A glycine, with no side chain to cover its backbone, sits between an aspartate and a leucine in a loop of our target, a bacterial DUF3088 family protein. This loop, a nearby strand and a charged helix form the site for an antibody Fv. Every structure and binding outcome here is a computer prediction, not a measurement.

Target: MAKDILFTLAAGFTRDLQGPLYCPECAITEGLLHYHPELRERLDVRTIDFKRPRPEIVALLGETNQDCPCLIVAEPAKADGLPVSTFEDKTFINDHKAIIEYLARNYGTSRPAHD

Starting Fv: VH: QVQLQQSDAELVKPGASVKISCKASGYTFTNDEMHWAKQKPEQGLEWIGYINPESGSTKYNEKFKGKATLTADKSSSTAYMQLNSLTSEDSAVYFCKRRGLKHWGQGTTLTVSS VL: DIQMTQSPASLSVSVGETVTITCRASENIDGLLAWYQQKQGKSPQLLVYAASILNDGVPSRFSGSGSGTQYSLKINSLQSEDFGSYYCQHFKSLPWTFGGGTRLEIK

Computed backbone of the complex, before any changes:
Amino acid sequence: MAKDILFTLAAGFTRDLQGPLYCPECAITEGLLHYHPELRERLDVRTIDFKRPRPEIVALLGETNQDCPCLIVAEPAKADGLPVSTFEDKTFINDHKAIIEYLARNYGTSRPAHD
Amino acid sequence: QVQLQQSDAELVKPGASVKISCKASGYTFTNDEMHWAKQKPEQGLEWIGYINPESGSTKYNEKFKGKATLTADKSSSTAYMQLNSLTSEDSAVYFCKRRGLKHWGQGTTLTVSS
Amino acid sequence: DIQMTQSPASLSVSVGETVTITCRASENIDGLLAWYQQKQGKSPQLLVYAASILNDGVPSRFSGSGSGTQYSLKINSLQSEDFGSYYCQHFKSLPWTFGGGTRLEIK
């Protein structure tokens, strides 16, 4: 079975002459990987550079779907009832709240504390 | 910027057939399933089924097998639902919607009257 | 098929009140539930997915909760724009059935 693919942005980047920065939404998904280290074996986790174009994402999802964090779903039915997007034959999630729920549902990860 | 534009309201006689269209724009039509739902006046929504526009593959709620036929035309980015052997029970608003919860067409009102 | 029982069917309330709408599934749906708002003559609009996650742009006075077979949508401090119809829908298995709806009217 193909793995779900999780794209995150490498921390420590510069934007508009400000740095070092990190992506807050990606940090949430990295936190889950820290809390649930078995996820790194079950997911295809790809840490990529902040600067666009992001060639690994573009090759899979096209030029307009480069936001991170991004989860490409290997089995679309596992994302039923979530706000998903598509590109060609690929189903993906580019909203960090929906990604967290997808992982909880399908990988048994913890959910955010209330609020 | 995603839009699903449905065909105009229909007034038809019992026993006839009708074909409701749903034209997609703002995304690649073949990249997403198109779902359909029925809403009778003062009643809830019913899920009818979906079509995968790329493959032509369909799934139907058992209640609507034989009543509804879903098709798609890739070249015009348009999904269609044909309803056959119409009765007054088919009078409803029909919606198309994308798989991912957020995008619905504006609805097409079908009135079946003698 | 999984049946969704939604209550109340209608409710008359005043601006500023708090409202709770419920959906009960005939079997466990594991939180695979969305809530929609529908204004008169319009298509449904997503409010909540996965039982409790607010769709972007939805005011925080809306909240969803529940698990297993029992789910609720709560609206705190109703505003005039909140009147309309509300529906739940499950995504556990096909067919993805809807609740019967709740018409929320101004008192």

Numbering is sequential along each chain. Binder residues are marked VH or VL, and unmarked residues belong to the target. Each mutant is built on, and compared with, the baseline, the best design so far.

## Mutant 1

Does VL W96Y hurt predicted binding?

Result: Yes, it does. VL Trp96, in CDR-L3, rests against Asp80. With tyrosine the complex cannot be modelled reliably, so we can only infer that the smaller ring covers this spot less well.

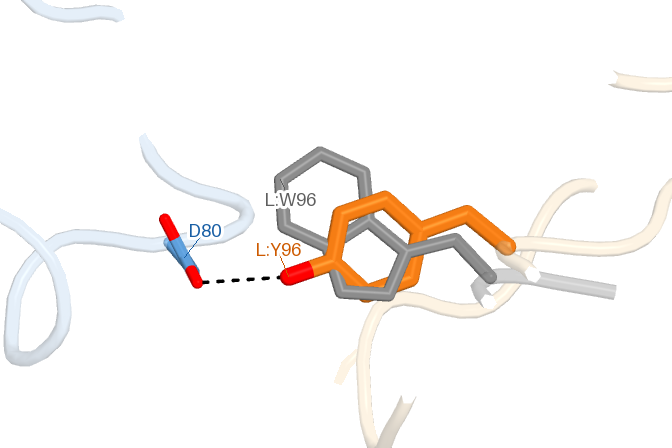
VL W96Y beside Asp80, with the old side chain gray, the new one orange and target residues blue. The close-ups each come from a single predicted structure, whose polar contacts are dashed; the text counts only contacts that most of the models share.

## Mutant 2

Is predicted binding preserved, improved or reduced following VL Y49Q?

Result: Greatly reduced. VL Tyr49, a framework residue, lies against Leu82, Pro83 and Ala98, spanning loop and helix. Glutamine yields no dependable pose, probably because a flexible amide cannot replace a broad ring on this nonpolar patch.

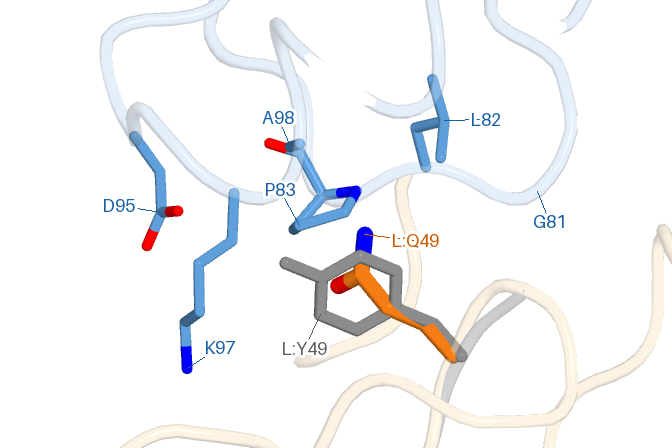
VL Y49Q, laid onto the earlier pose, near Leu82, Pro83 and Ala98.

## Mutant 3

Does VL F91S retain, exceed or fall short of the baseline's predicted binding?

Result: It falls short. VL Phe91, in CDR-L3, lies on Gly81, whose exposed backbone can accept a flat ring. Serine is presumably too small to cover it, though the mutant's placement is uncertain.

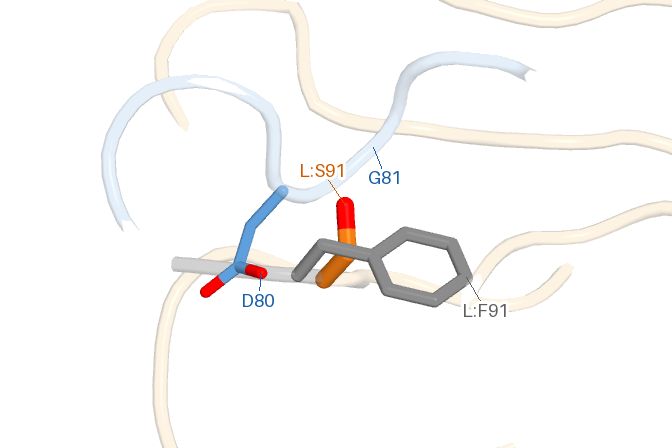
VL F91S beside Asp80 and Gly81.

## Mutant 4

Does VL F91M raise, lower or preserve predicted binding?

Result: It lowers it. Methionine offers Gly81 a greasy side chain of nearly phenylalanine's size, yet again no clear pose emerges. Hydrophobicity alone seems insufficient, and the ring's shape may matter.

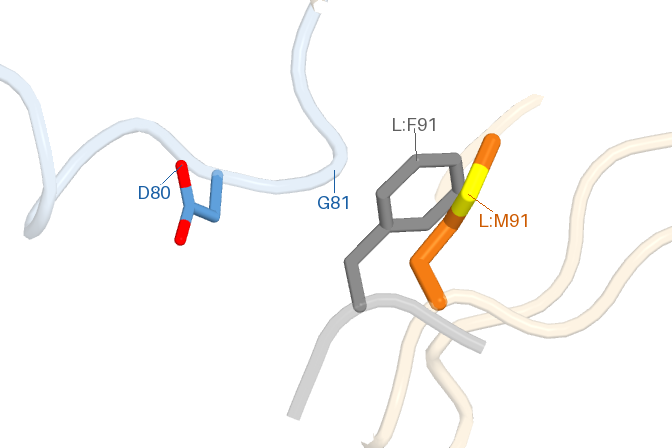
VL F91M beside Asp80 and Gly81.

## Mutant 5

Does VL I53W hurt modelled binding?

Result: Yes. VL Ile53, in CDR-L2, nestles against Lys97 and Glu101, whose long side chains have nonpolar stems. Tryptophan may be too bulky beside the helix, but the model is too uncertain to show a clash.

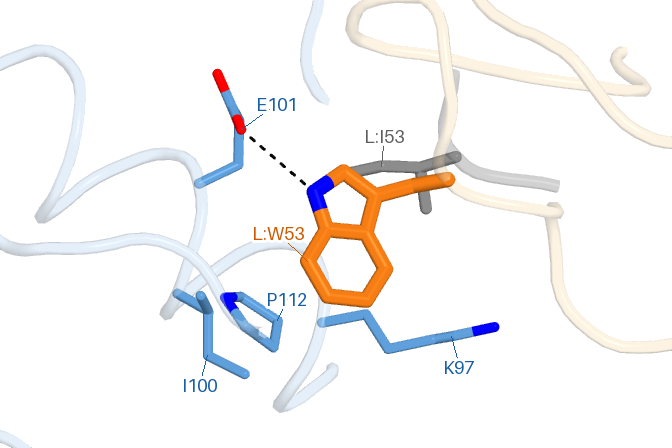
VL I53W near Lys97, Ile100, Glu101 and Pro112.

## Mutant 6

Is predicted binding preserved, improved or reduced following VH N31G/VL A50Q?

Result: Reduced. VH Asn31, in CDR-H1, touches Thr86 and Phe87 and hydrogen-bonds with Thr86 and the Glu88 backbone. VL Ala50, in CDR-L2, sits against Glu101. Glycine removes a contacting side chain and glutamine may crowd the helix, but with both changed and no trustworthy pose, we cannot apportion blame.

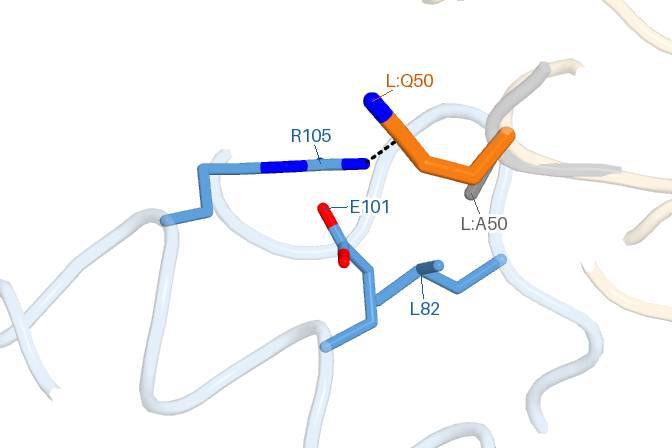
VL A50Q near Leu82, Glu101 and Arg105.

## Mutant 7

Does VL L32I retain, exceed or fall short of the baseline's predicted binding?

Result: It exceeds it, and becomes the baseline. This CDR-L1 position leans on Arg105 both before and after, so the contacts do not explain the gain. Isoleucine branches closer to the backbone and may simply fit more snugly.

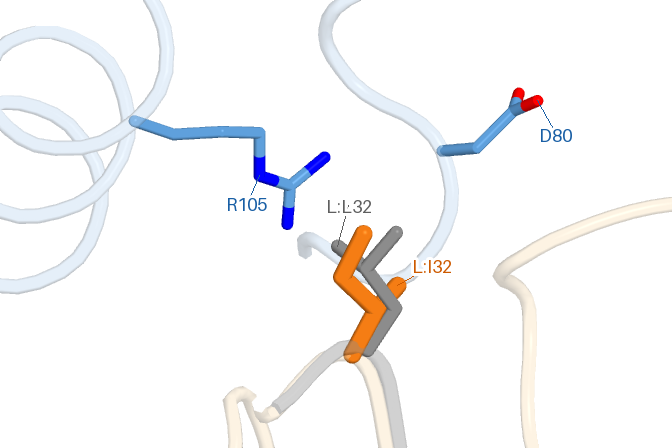
VL L32I near Asp80 and Arg105.

## Mutant 8

Does VH Y27R raise, lower or preserve predicted binding?

Result: It raises it greatly, and is carried forward. VH Tyr27, in CDR-H1, has no consistent contact with the target, and arginine only grazes Glu88. Meanwhile VH Asn31 gains packing against Asp89, and VH Arg99 against Pro76. Positive charge plausibly suits the acidic Glu88 and Asp89, though so faint a contact hardly explains so large a gain.

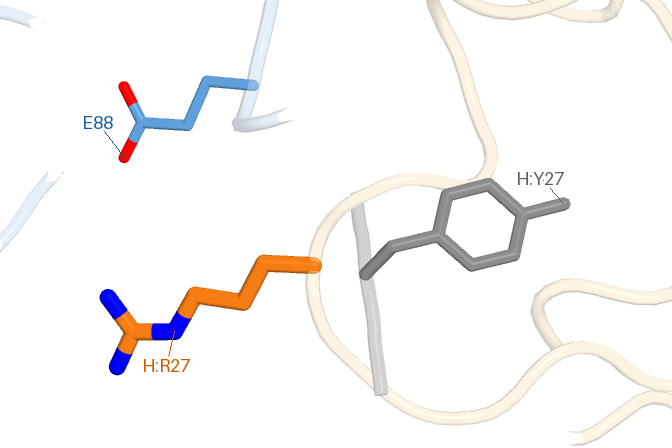
VH Y27R near Glu88, with the old binder laid onto the new pose.

## Mutant 9

Does VH R99A hurt predicted binding?

Result: Yes, severely. VH Arg99, in CDR-H3, packs against Pro76, hydrogen-bonds to its backbone and forms a salt bridge with Asp80. Alanine keeps none of this, and VH Asn31 loses Asp89 too. The position appears to need reach and polar bonding.

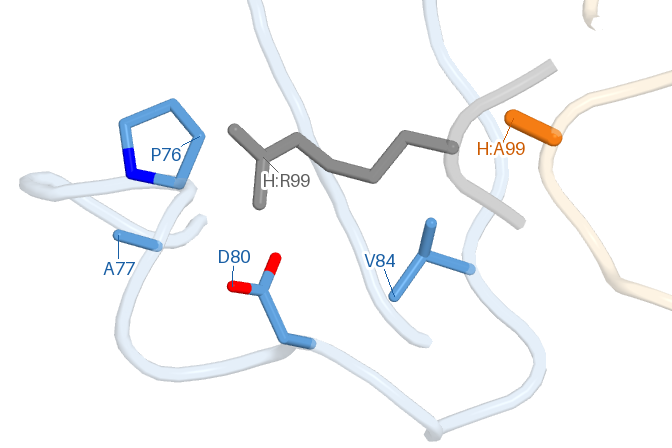
VH R99A near Pro76, Ala77, Asp80 and Val84.

## Mutant 10

Is predicted binding preserved, improved or reduced following VH R27Q/VL F91W?

Result: Reduced. VH Gln27 trades the faint Glu88 contact for a hydrogen bond to Thr86, and VL Trp91 covers Asp80 and Gly81 as phenylalanine does in the baseline. However, VH Asn31 loses Asp89 and VL Trp96 loses Asp80. The lost charge, the larger ring or both could be responsible.

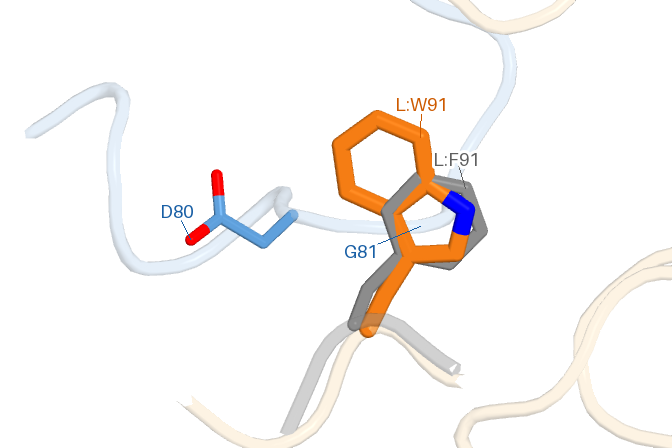
VL F91W beside Asp80 and Gly81.

## Mutant 11

Does VH N31H/VH L101F retain, exceed or fall short of the baseline's predicted binding?

Result: It exceeds it, and both substitutions join the baseline. VH His31 keeps asparagine's hydrogen bond to the Glu88 backbone and packs against Phe87 and Glu88 instead of Glu88 and Asp89. In CDR-H3, VH Phe101 extends leucine's coverage of Gly81 and Leu82 to Pro83.

The neighbors shift as well: VH Arg99 leaves Pro76 to hydrogen-bond with Thr91, and VH Lys102 leaves Pro83 to hydrogen-bond with Ser85. Both new rings plausibly suit their surfaces, but neither can be credited alone.

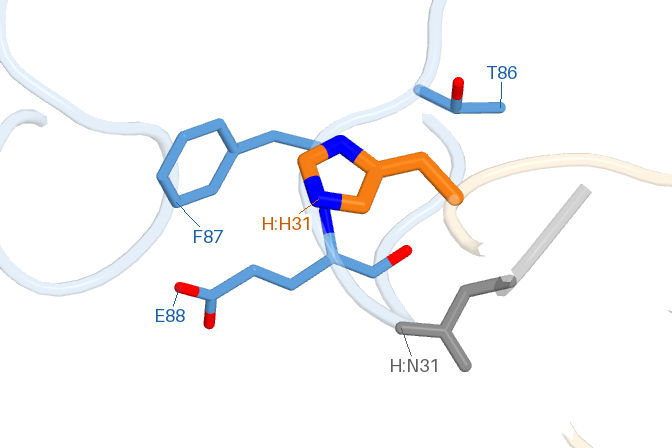
VH N31H near Thr86, Phe87 and Glu88, with the old binder laid onto the new pose.

## Mutant 12

Does VL I32E/VL F91L raise, lower or preserve predicted binding?

Result: It lowers it sharply. VL Glu32 stays against Arg105 and adds a salt bridge to it, while VL Leu91 keeps Gly81 but loses Asp80. VH Arg99 pairs with Asp80 instead of Thr91, and VH Lys102 lets go of Ser85. Either substitution may be at fault, but a new salt bridge evidently guarantees nothing.

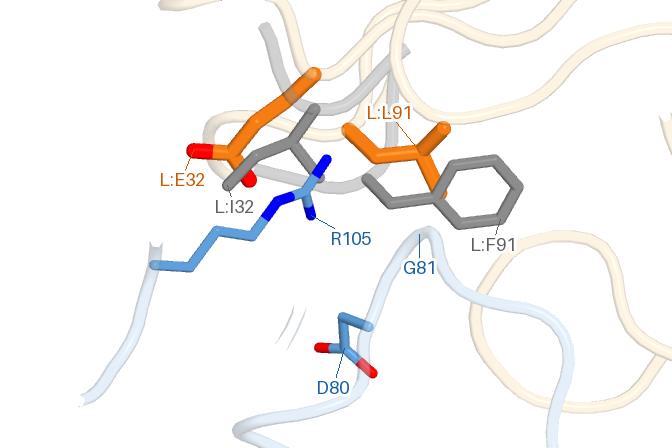
VL I32E/VL F91L near Asp80, Gly81 and Arg105.

## Mutant 13

Does VH G100A hurt predicted binding?

Result: Yes, severely. VH Gly100 just brushes Leu82, and alanine just brushes Val84. Again VH Arg99 swaps Thr91 for Asp80, and VH Lys102 loses Ser85. The added methyl may deny CDR-H3 the room or backbone shape that those hydrogen bonds require.

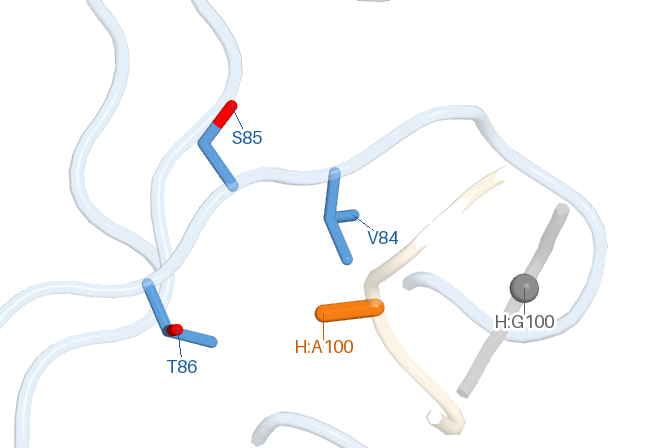
VH G100A near Val84, Ser85 and Thr86, with the old binder laid onto the new pose.

## Mutant 14

Is predicted binding preserved, improved or reduced following VH R99L/VL I32Q?

Result: Greatly reduced. Leucine cannot make VH Arg99's hydrogen bond to Thr91, and glutamine replaces the nonpolar VL Ile32 against Arg105. No reliable pose remains. The earlier alanine mutant makes the lost arginine a likely cause, although glutamine may contribute.

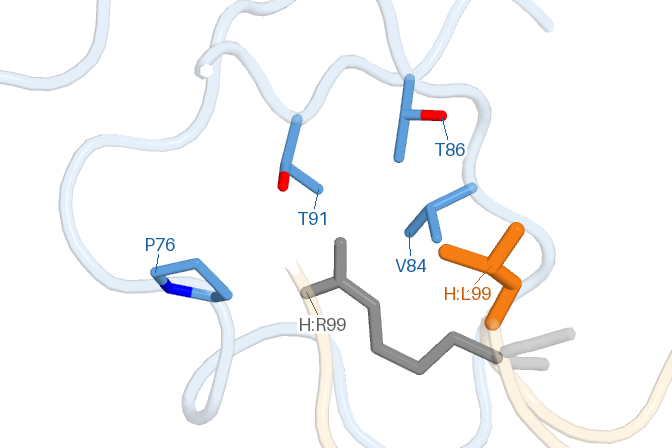
VH R99L near Pro76, Val84, Thr86 and Thr91.

## Mutant 15

Does VH D32M/VL L54Y retain, exceed or fall short of the baseline's predicted binding?

Result: It falls far short. VH Asp32, in CDR-H1, sits against Thr86, whereas methionine only skims Val84 and Thr86. In CDR-L2, VL Tyr54 keeps leucine's hydrogen bond to Lys97, which uses the binder's backbone. VH His31 loses Phe87, and VH Arg99 again swaps Thr91 for Asp80. These shifts cast suspicion on methionine without isolating it.

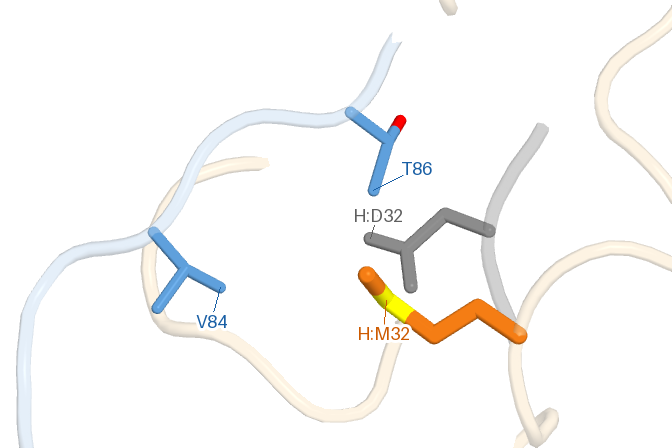
VH D32M near Val84 and Thr86.

## What the target wants

The best design is mutant 11, carrying VH Y27R/VH N31H/VH L101F/VL L32I. Its interface is modelled with confidence, and its predicted binding far exceeds that of the start.

Final Fv: VH: QVQLQQSDAELVKPGASVKISCKASGRTFTHDEMHWAKQKPEQGLEWIGYINPESGSTKYNEKFKGKATLTADKSSSTAYMQLNSLTSEDSAVYFCKRRGFKHWGQGTTLTVSS VL: DIQMTQSPASLSVSVGETVTITCRASENIDGILAWYQQKQGKSPQLLVYAASILNDGVPSRFSGSGSGTQYSLKINSLQSEDFGSYYCQHFKSLPWTFGGGTRLEIK

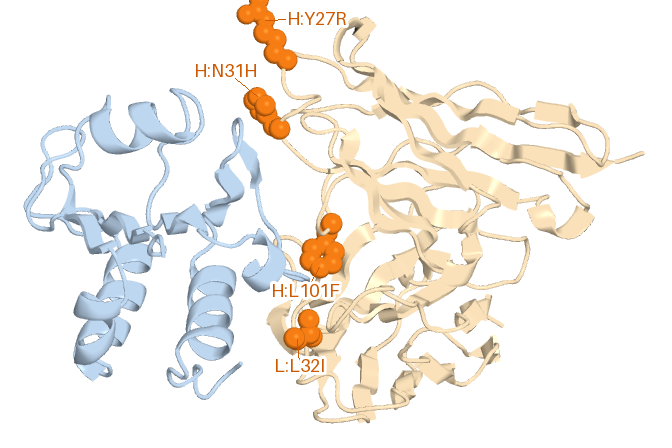
The final complex, with the target pale blue, the binder pale orange and side chains that differ from the start as orange spheres.

Over the loop from Asp80 to Pro83, the predictions favor aromatic rings: VL Tyr49, VL Phe91, VL Trp96 and, tested only together with VH His31, VH Phe101. Against the helix they favor compact nonpolar side chains, VL Ile32 and VL Ile53, with VL Ala50 alongside. VL Asp56, never varied, forms a salt bridge with Lys97.

Toward the strand, they favor VH Arg27 near Glu88, VH His31 against Phe87 and Glu88, and VH Asp32 retained at Thr86. CDR-H3 does best with VH Arg99 and VH Gly100, arranged so that the arginine reaches Thr91 and VH Lys102 reaches Ser85.

The predictions argue against shrinking or removing the VL rings, adding bulk at VL 53 or VH 100, replacing VH Arg99 with a nonpolar residue, and counting on a new salt bridge to make up for contacts lost elsewhere.